Scientist: A tyrosine sits midway along an exposed strand of our target, Endonuclease V from Ignicoccus hospitalis, where a 79-residue minibinder is modelled to dock.

The target is MTFDRRRASELQRKLSELVKEEDCFDPEAVEAVGGLDVSYKGDVGVSALSLIDYKTLRPLKHYYVVARVPIPYVPGFLAFREAPLHLTLIKKVKGYDLLLVDGHGRTHPRGLGIASHVGVTSGVPTVGVAKRRLVGEEERCGERECLVHEGKVVAYVIRRGKQKLYVSVGHCVSLETAYQIVKRLTVRRLPEPIAWADRISRSLARSLQLP

The starting binder is GIEIFMKLEPDGSAEIDITDSDKKKLKKFQDRTEKFLRKLFKEEFPGATLTRTKKGLRIKINSAKDAEDLMRQLVEFNS

Predicted complex (target, then binder):
Amino acid sequence: MTFDRRRASELQRKLSELVKEEDCFDPEAVEAVGGLDVSYKGDVGVSALSLIDYKTLRPLKHYYVVARVPIPYVPGFLAFREAPLHLTLIKKVKGYDLLLVDGHGRTHPRGLGIASHVGVTSGVPTVGVAKRRLVGEEERCGERECLVHEGKVVAYVIRRGKQKLYVSVGHCVSLETAYQIVKRLTVRRLPEPIAWADRISRSLARSLQLP
Amino acid sequence: GIEIFMKLEPDGSAEIDITDSDKKKLKKFQDRTEKFLRKLFKEEFPGATLTRTKKGLRIKINSAKDAEDLMRQLVEFNS
């Protein structure tokens, strides 16, 4: 299977134009937040979605999908490898007001990281939460740390000790709302929805014994 | 291709769907996988149940630990 970088880039640019950076839900009415993460063992991908109660921070339910991912990893196009598994979960699972996605949203060279990719294609509000910077320069935005890219604030930083989290818009959420929701959900190092999704996807992937 | 989906409940119970999108192979897939699972349930997972669905098989199991072990074995069986 040959990966066509030119077609992939063009699709990303087209989808990027459809991203909404405004709240498509009532932030004061949020009851449940899902978290998405994926782990791999060879060409087998394990994507997890963990639903968390927004008030109590307790887990409600966990979901997995496991399938082969024949698409090779290509730098800058990670979303094409990860999105099919996430989208399968999004199609099958309801009961969340928005999703936190491990990875970038708008903080991407074409403005379409994995969080924006799955958000715009599914119509679900999404937030990107990344541990490493991809684009933009760190600056101070009043009392907050932010990332500025091409003259625009594209992320806020949540710091927990030496750990940094870059919070970015995925789709159908304002940057301010994304920041407040992730901040509330981050008790220790990671926001609870992603902390759970990371743990369970990684645990299953590591347990696999494939030839 | 083959896809395995699991819903894990707070009480530790789980529901697992294993499906094959290749409709030409669906019946054979169901027959082979059901045979494997019934033997496995008898040997390792008493209390697990199995039903056929339109797209594959559905398993219900009462322990999160057993569900994860079953997921692992299903992936390996179909690898």

Colleague: That is target Tyr64. The binder's first strand pairs with the backbone of target His62, Tyr64 and Val66, while its second helix meets the target's C-terminal stretch. All structures and outcomes here are computed, with nothing measured in a lab.

Scientist: On that binder strand, Lys7 touches target Lys61 and Tyr63, and Leu8 pairs with target His62. Is Lys7Glu with Leu8Ile an upgrade?

Colleague: No, it's a predicted sideways move, so the reference stays. Glu7 replaces like-charge repulsion with a salt bridge to target Lys61, and Ile8 keeps the pairing, without net benefit.

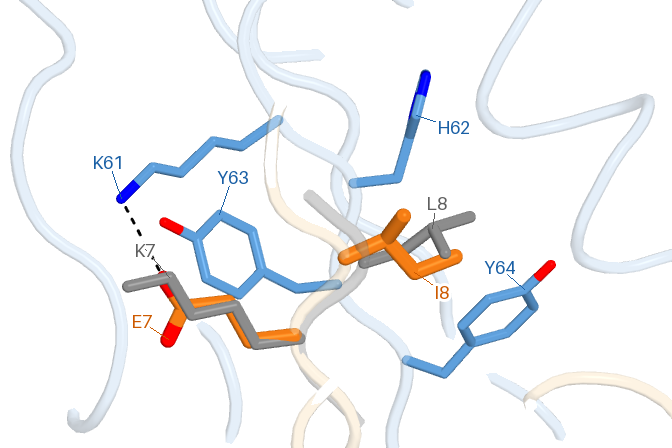
Lys7Glu and Leu8Ile, with old side chains gray, new ones orange, and target Lys61 through Tyr64 blue. Each close-up shows one of several predicted models, with close polar atoms joined by dashes; the text follows the consensus of the predictions, so the two can differ.

Scientist: In the binder's helices, Met71 touches target Leu204, Arg72 meets target Ser207 and Leu208, and Glu44 lacks steady contact. Are Glu44Lys, Met71Pro and Arg72Glu bad news?

Colleague: Yes, predicted binding suffers badly. Pro71 adds target Tyr64 and Glu72 shifts to target Gln209, but binder Val75 loses its packing. Proline may disrupt the helix.

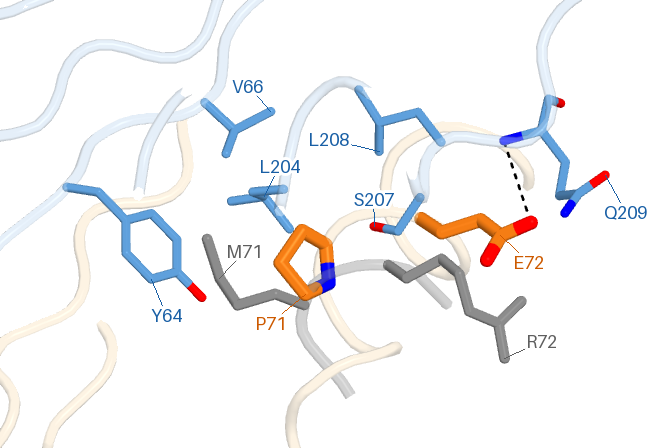
Met71Pro and Arg72Glu near target Tyr64, Leu204 and Gln209.

Scientist: Binder Ile4 pairs with target Val66. How does Ile4Tyr, plus Lys7Glu and Leu8Ile, compare?

Colleague: It slightly outperforms the reference in the predictions, and all three carry forward. Tyr4, the only difference from the first candidate, adds packing against target Val66, probably because its large ring covers that hydrophobic side chain.

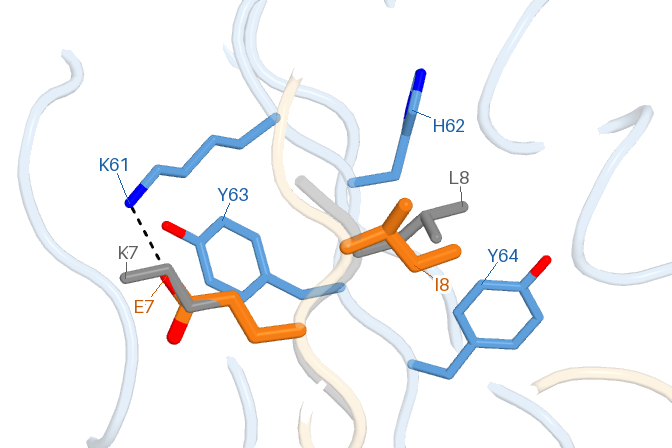
Lys7Glu and Leu8Ile beside target Lys61 through Tyr64.

Scientist: Binder Ser13, on the second strand, lacks steady contact, while helical Glu68 grazes target Tyr64 and Leu204. Is Ser13Thr with Glu68Arg an upgrade?

Colleague: Yes, a predicted upgrade, and both stay. Their contacts hardly change. Binder Glu9 now leans on target Lys61 and binder Glu3 loses a salt bridge to target Lys92, which leaves the gain unexplained.

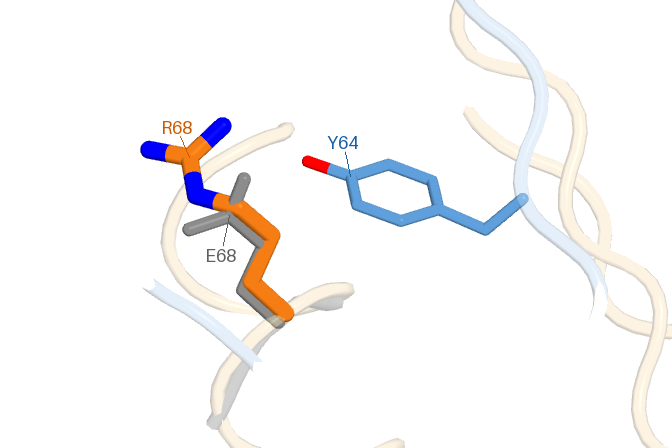
Glu68Arg beside target Tyr64.

Scientist: Binder Pro10, in a loop, rests on target Leu60, and Met71 on target Leu204. Is Pro10Ala with Met71Leu bad news?

Colleague: No, predicted binding rises slightly, making this the reference. Ala10 only skims target Leu60, while Leu71 retains target Leu204. Leucine may fit that hydrophobic spot better, though neither edit is isolated.

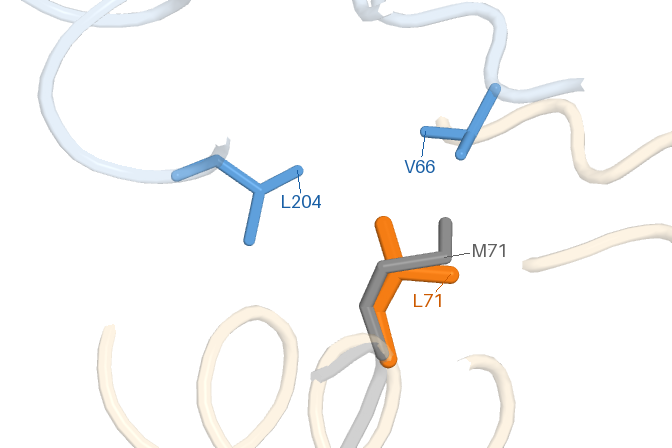
Met71Leu near target Val66 and Leu204.

Scientist: Binder Ile8 lies against target Tyr64, and helical Glu76 hydrogen-bonds to target Gln209's backbone. How does Ile8Asn with Glu76Trp compare?

Colleague: Its predicted affinity falls far short. Asn8 keeps the strand pairing but leaves target Tyr64, and Trp76 reaches target Pro211 but forfeits the hydrogen bond. Either loss could matter.

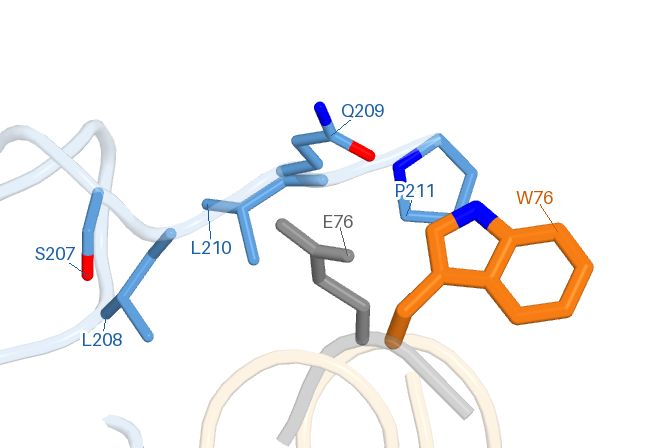
Glu76Trp beside target Ser207 through Pro211.

Scientist: Binder Glu3 touches target Val65, and Phe5 nestles among target Tyr63, Leu89, Lys92 and Val93. Is Glu3Tyr with Phe5Leu an upgrade?

Colleague: No, a predicted downgrade. Tyr3 adds target Ala67, but Leu5 retains only target Lys92. Leucine probably underfills this largely hydrophobic pocket.

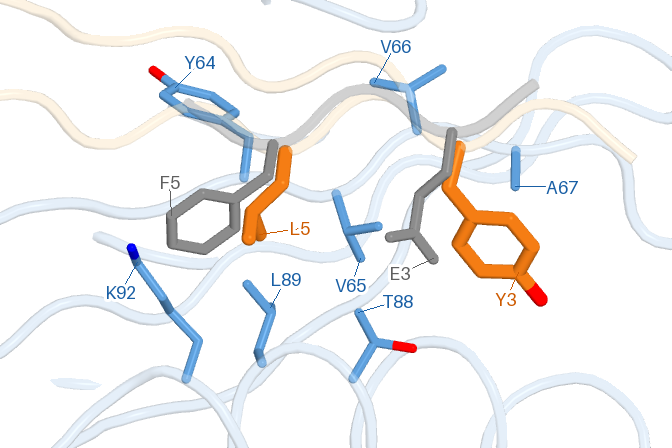
Phe5Leu and Glu3Tyr near target Val65, Ala67, Leu89 and Lys92.

Scientist: Binder Glu3 and Tyr4 cover target Val65 and Val66, while Asp20 lacks steady contact. Are Glu3Ile, Tyr4His and Asp20Gln bad news?

Colleague: Yes, modelled binding suffers. Ile3 merely brushes the target strand, while His4 still meets target Val66 and adds a hydrogen bond to its backbone. The smaller, more polar ring may suit valine less.

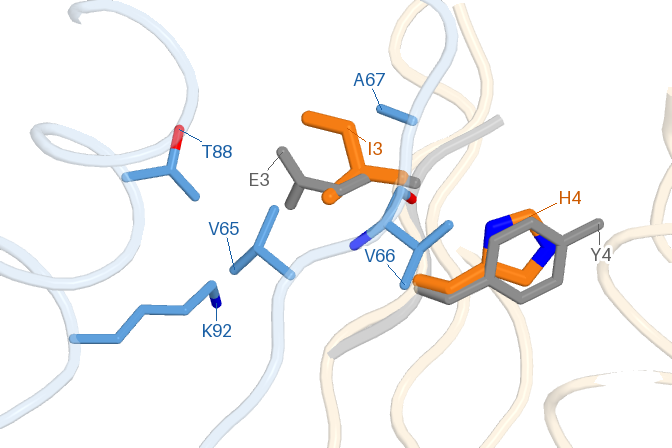
Tyr4His and Glu3Ile along target Val65 through Ala67.

Scientist: Binder Glu76 bonds to target Gln209, and terminal Ser79 grazes target Leu210 and Pro211. How does Glu76Thr with Ser79Phe compare?

Colleague: It is predicted to fall short. Thr76 keeps the bond, and Phe79 reaches target Val44, Ala67 and Arg68. However, binder Leu71 and Val75 lose target Leu204 and Val66, suggesting a displaced helix.

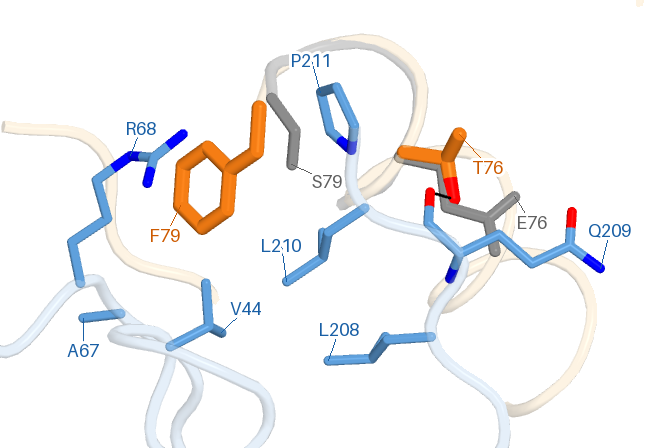
Ser79Phe and Glu76Thr near target Val44, Arg68 and Gln209.

Scientist: Binder Glu3 rests on target Val65, and Ala10 skims target Leu60. Is Glu3Ile with Ala10Pro an upgrade?

Colleague: No, a slight predicted downgrade. Pro10 regains packing against target Leu60, perhaps too little to offset Ile3's looser contact with target Val65.

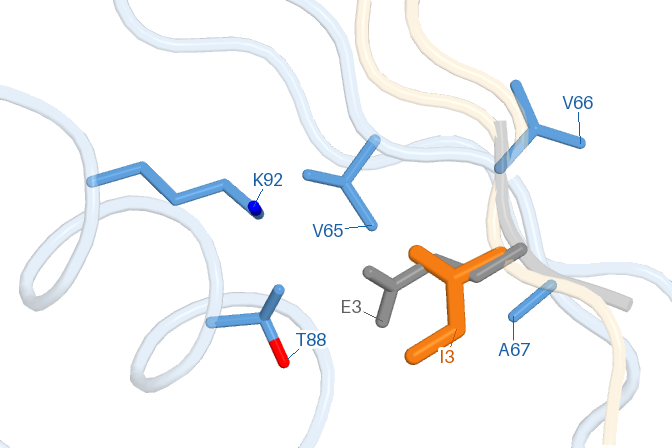
Glu3Ile near target Val65 and Thr88.

Scientist: With binder Tyr4 covering target Val66 and Ala10 near target Leu60, is Tyr4His plus Ala10Pro bad news?

Colleague: Yes, expected binding suffers. His4 hydrogen-bonds to target Val66 without packing against it, Pro10 makes only glancing contacts, and binder Ile8 leaves target Tyr64. Reduced hydrophobic contact is a plausible cause.

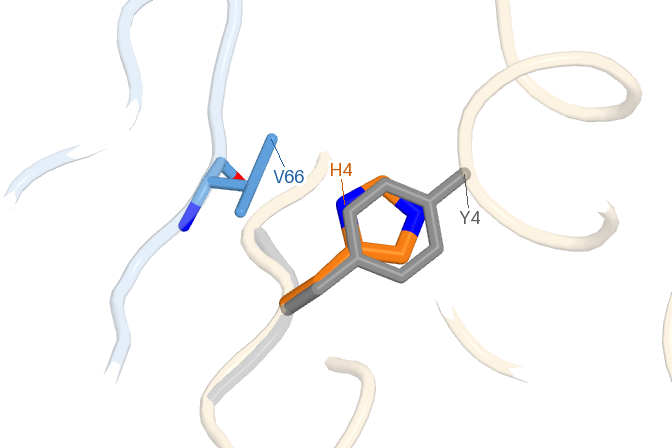
Tyr4His beside target Val66.

Scientist: Binder Ile2 brushes target Val66 and Ala67, and Glu7 bridges to target Lys61. How does Ile2Gln with Glu7Tyr compare?

Colleague: It falls far below the reference in predicted affinity. Gln2 stays peripheral, Tyr7 keeps target Tyr63 without the salt bridge, and binder Leu71 and Val75 lose contacts. Gaining that bridge did little earlier, so its loss may not be the whole explanation.

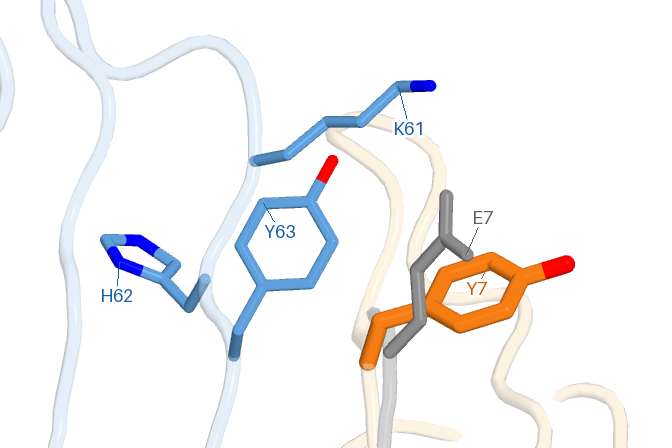
Glu7Tyr beside target Lys61 through Tyr63.

Scientist: Binder Ile8 touches target Tyr64, and Glu76 holds target Gln209. Is Ile8Tyr with Glu76Ser an upgrade?

Colleague: No, a computed downgrade. Tyr8 spans target His62 and Tyr64, while Ser76 keeps the hydrogen bond but loses its packing. Binder Leu71 and Val75 also shed contacts, so the helix may sit less snugly.

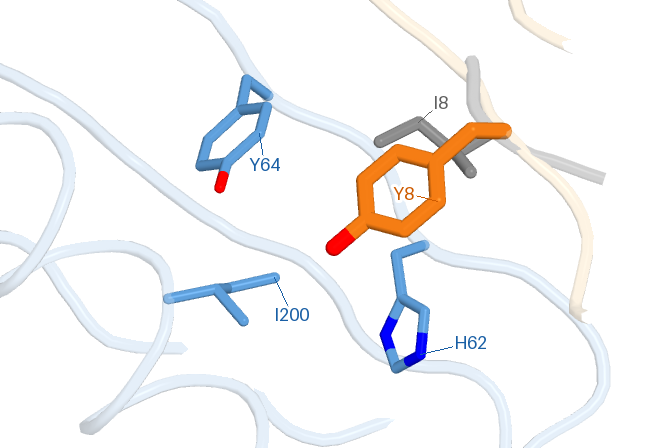
Ile8Tyr near target His62, Tyr64 and Ile200.

Scientist: Binder Ala10 skims target Leu60, and helical Leu70 has no steady target partner. Is Ala10Pro with Leu70Ile bad news?

Colleague: No, the prediction is neutral, and the reference stands. Pro10 settles against target Leu60 and Ile70 stays uninvolved, suggesting that this loop contact adds little.

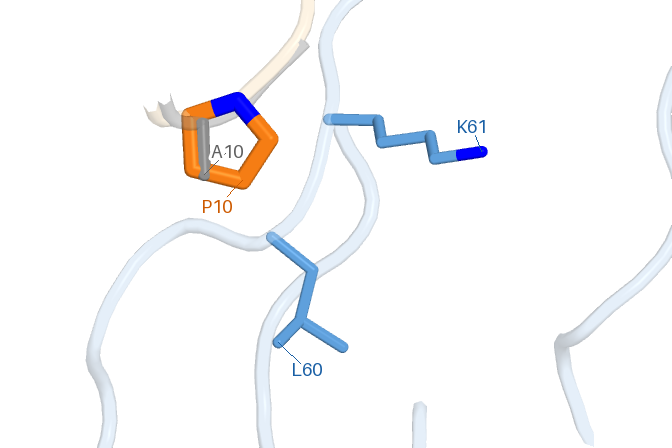
Ala10Pro beside target Leu60 and Lys61.

Scientist: Binder Met6, Glu7 and Glu76 engage target Tyr64, Lys61 and Gln209 respectively. How does the candidate with Met6Phe, Glu7Lys and Glu76Lys compare?

Colleague: Its modelled affinity falls far short. Phe6 retains target Tyr64, but Lys7 loses the salt bridge, Lys76 loses the hydrogen bond, and binder Val75 leaves target Val66. Together these probably outweigh binder Arg68's new bonding to target Ser203.

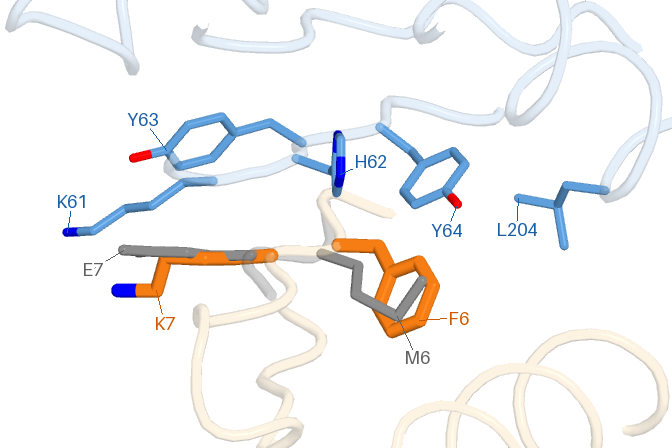
Met6Phe and Glu7Lys near target Lys61, Tyr63 and Tyr64.

Scientist: Binder Glu3 meets target Val65, while Phe36 and Arg38, in the binder's first helix, lack steady contacts. Are Glu3Ile, Phe36Tyr and Arg38Lys an upgrade?

Colleague: No, a sideways move in the predictions, so none is kept. Ile3 lightly touches target Val65 and its neighbours, and the others remain off the interface. Position 3 seems fairly tolerant.

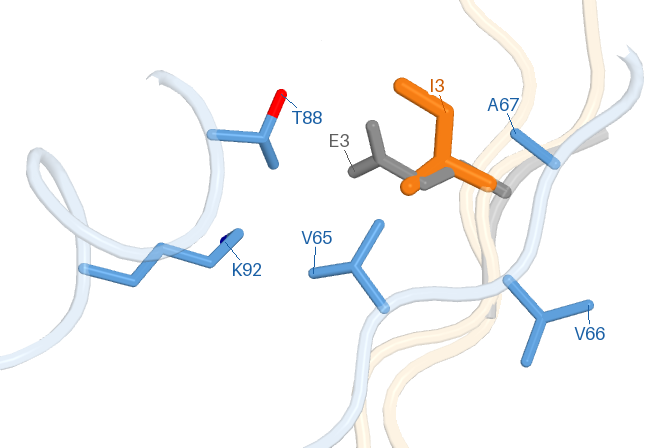
Glu3Ile near target Val65, Ala67 and Thr88.

Scientist: Binder Glu3 and Tyr4 lie against target Val65 and Val66, and Ser79 grazes the target's tail. Are Glu3Gln, Tyr4His and Ser79Ala bad news?

Colleague: Yes, predicted binding drops. Gln3 retains target Val65 and Ala79 stays marginal. His4 again trades packing for a hydrogen bond and binder Ile8 leaves target Tyr64, probably a poor exchange.

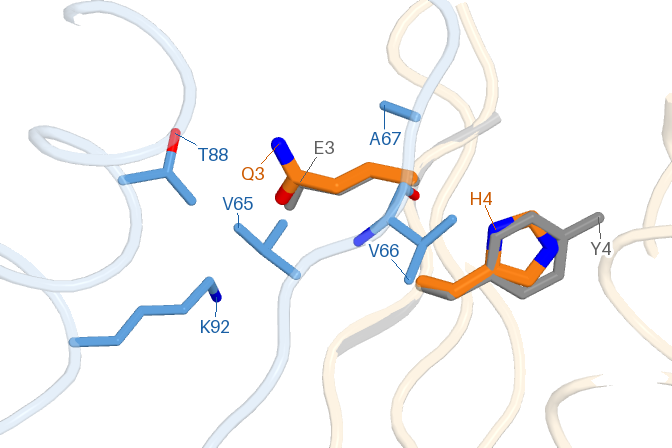
Glu3Gln and Tyr4His along target Val65 through Ala67.

Scientist: Starting from binder Tyr4 on target Val66 and Ala10 near target Leu60, how does Tyr4Val with Ala10Met compare?

Colleague: It is predicted to fall short. Met10 rests on target Leu60, but Val4 keeps only the backbone pairing, and binder Ile8 and Glu9 lose packing. Valine is probably too short to replace the ring.

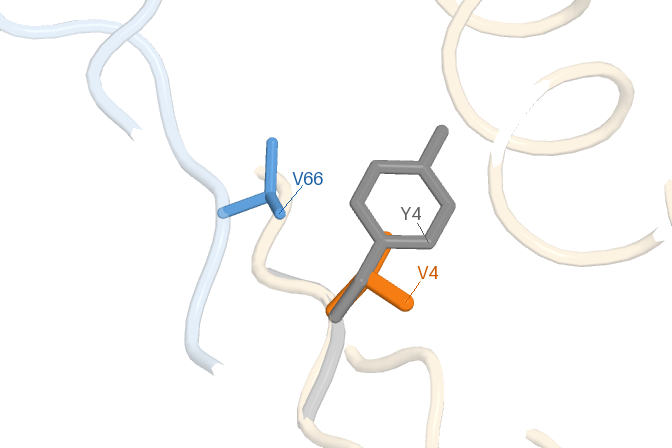
Tyr4Val beside target Val66.

Scientist: Which candidate is best overall?

Colleague: The one carrying Ile4Tyr, Lys7Glu, Leu8Ile, Pro10Ala, Ser13Thr, Glu68Arg and Met71Leu. It ranks far above the start, with a confidently predicted interface.

Its sequence is GIEYFMEIEADGTAEIDITDSDKKKLKKFQDRTEKFLRKLFKEEFPGATLTRTKKGLRIKINSAKDARDLLRQLVEFNS

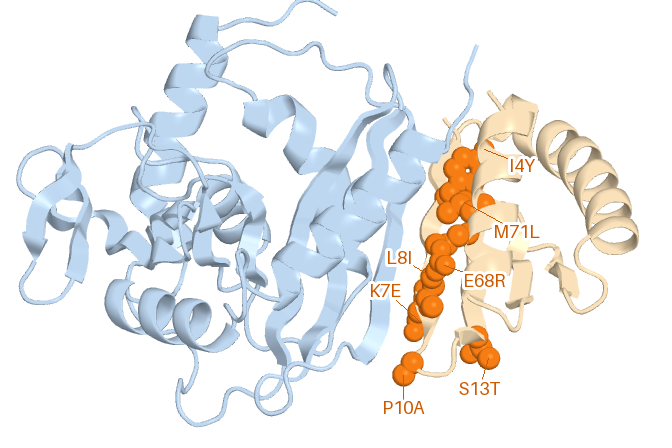
The final complex, with the target pale blue, the binder pale orange, and side chains differing from the start as orange spheres.

Scientist: What does this target want from a binder?

Colleague: The predictions favor a strand paired with target His62, Tyr64 and Val66. It carries tyrosine at 4 over target Val66, phenylalanine at 5 in the pocket by target Leu89, hydrophobic methionine and isoleucine at 6 and 8 against target Tyr64, and glutamates at 7 and 9 beside target Lys61. On the binder's helix, they favor aliphatic Leu71 and Val75 against target Leu204, Val66 and Leu208, with Glu76 both touching and hydrogen-bonding to target Gln209.

They disfavor histidine or valine at 4, a smaller side chain at 5, proline within that helix, bulk at 79, and replacing binder Glu7, Ile8 or Glu76. Those edits all come in combinations, so the blame on any one remains an inference.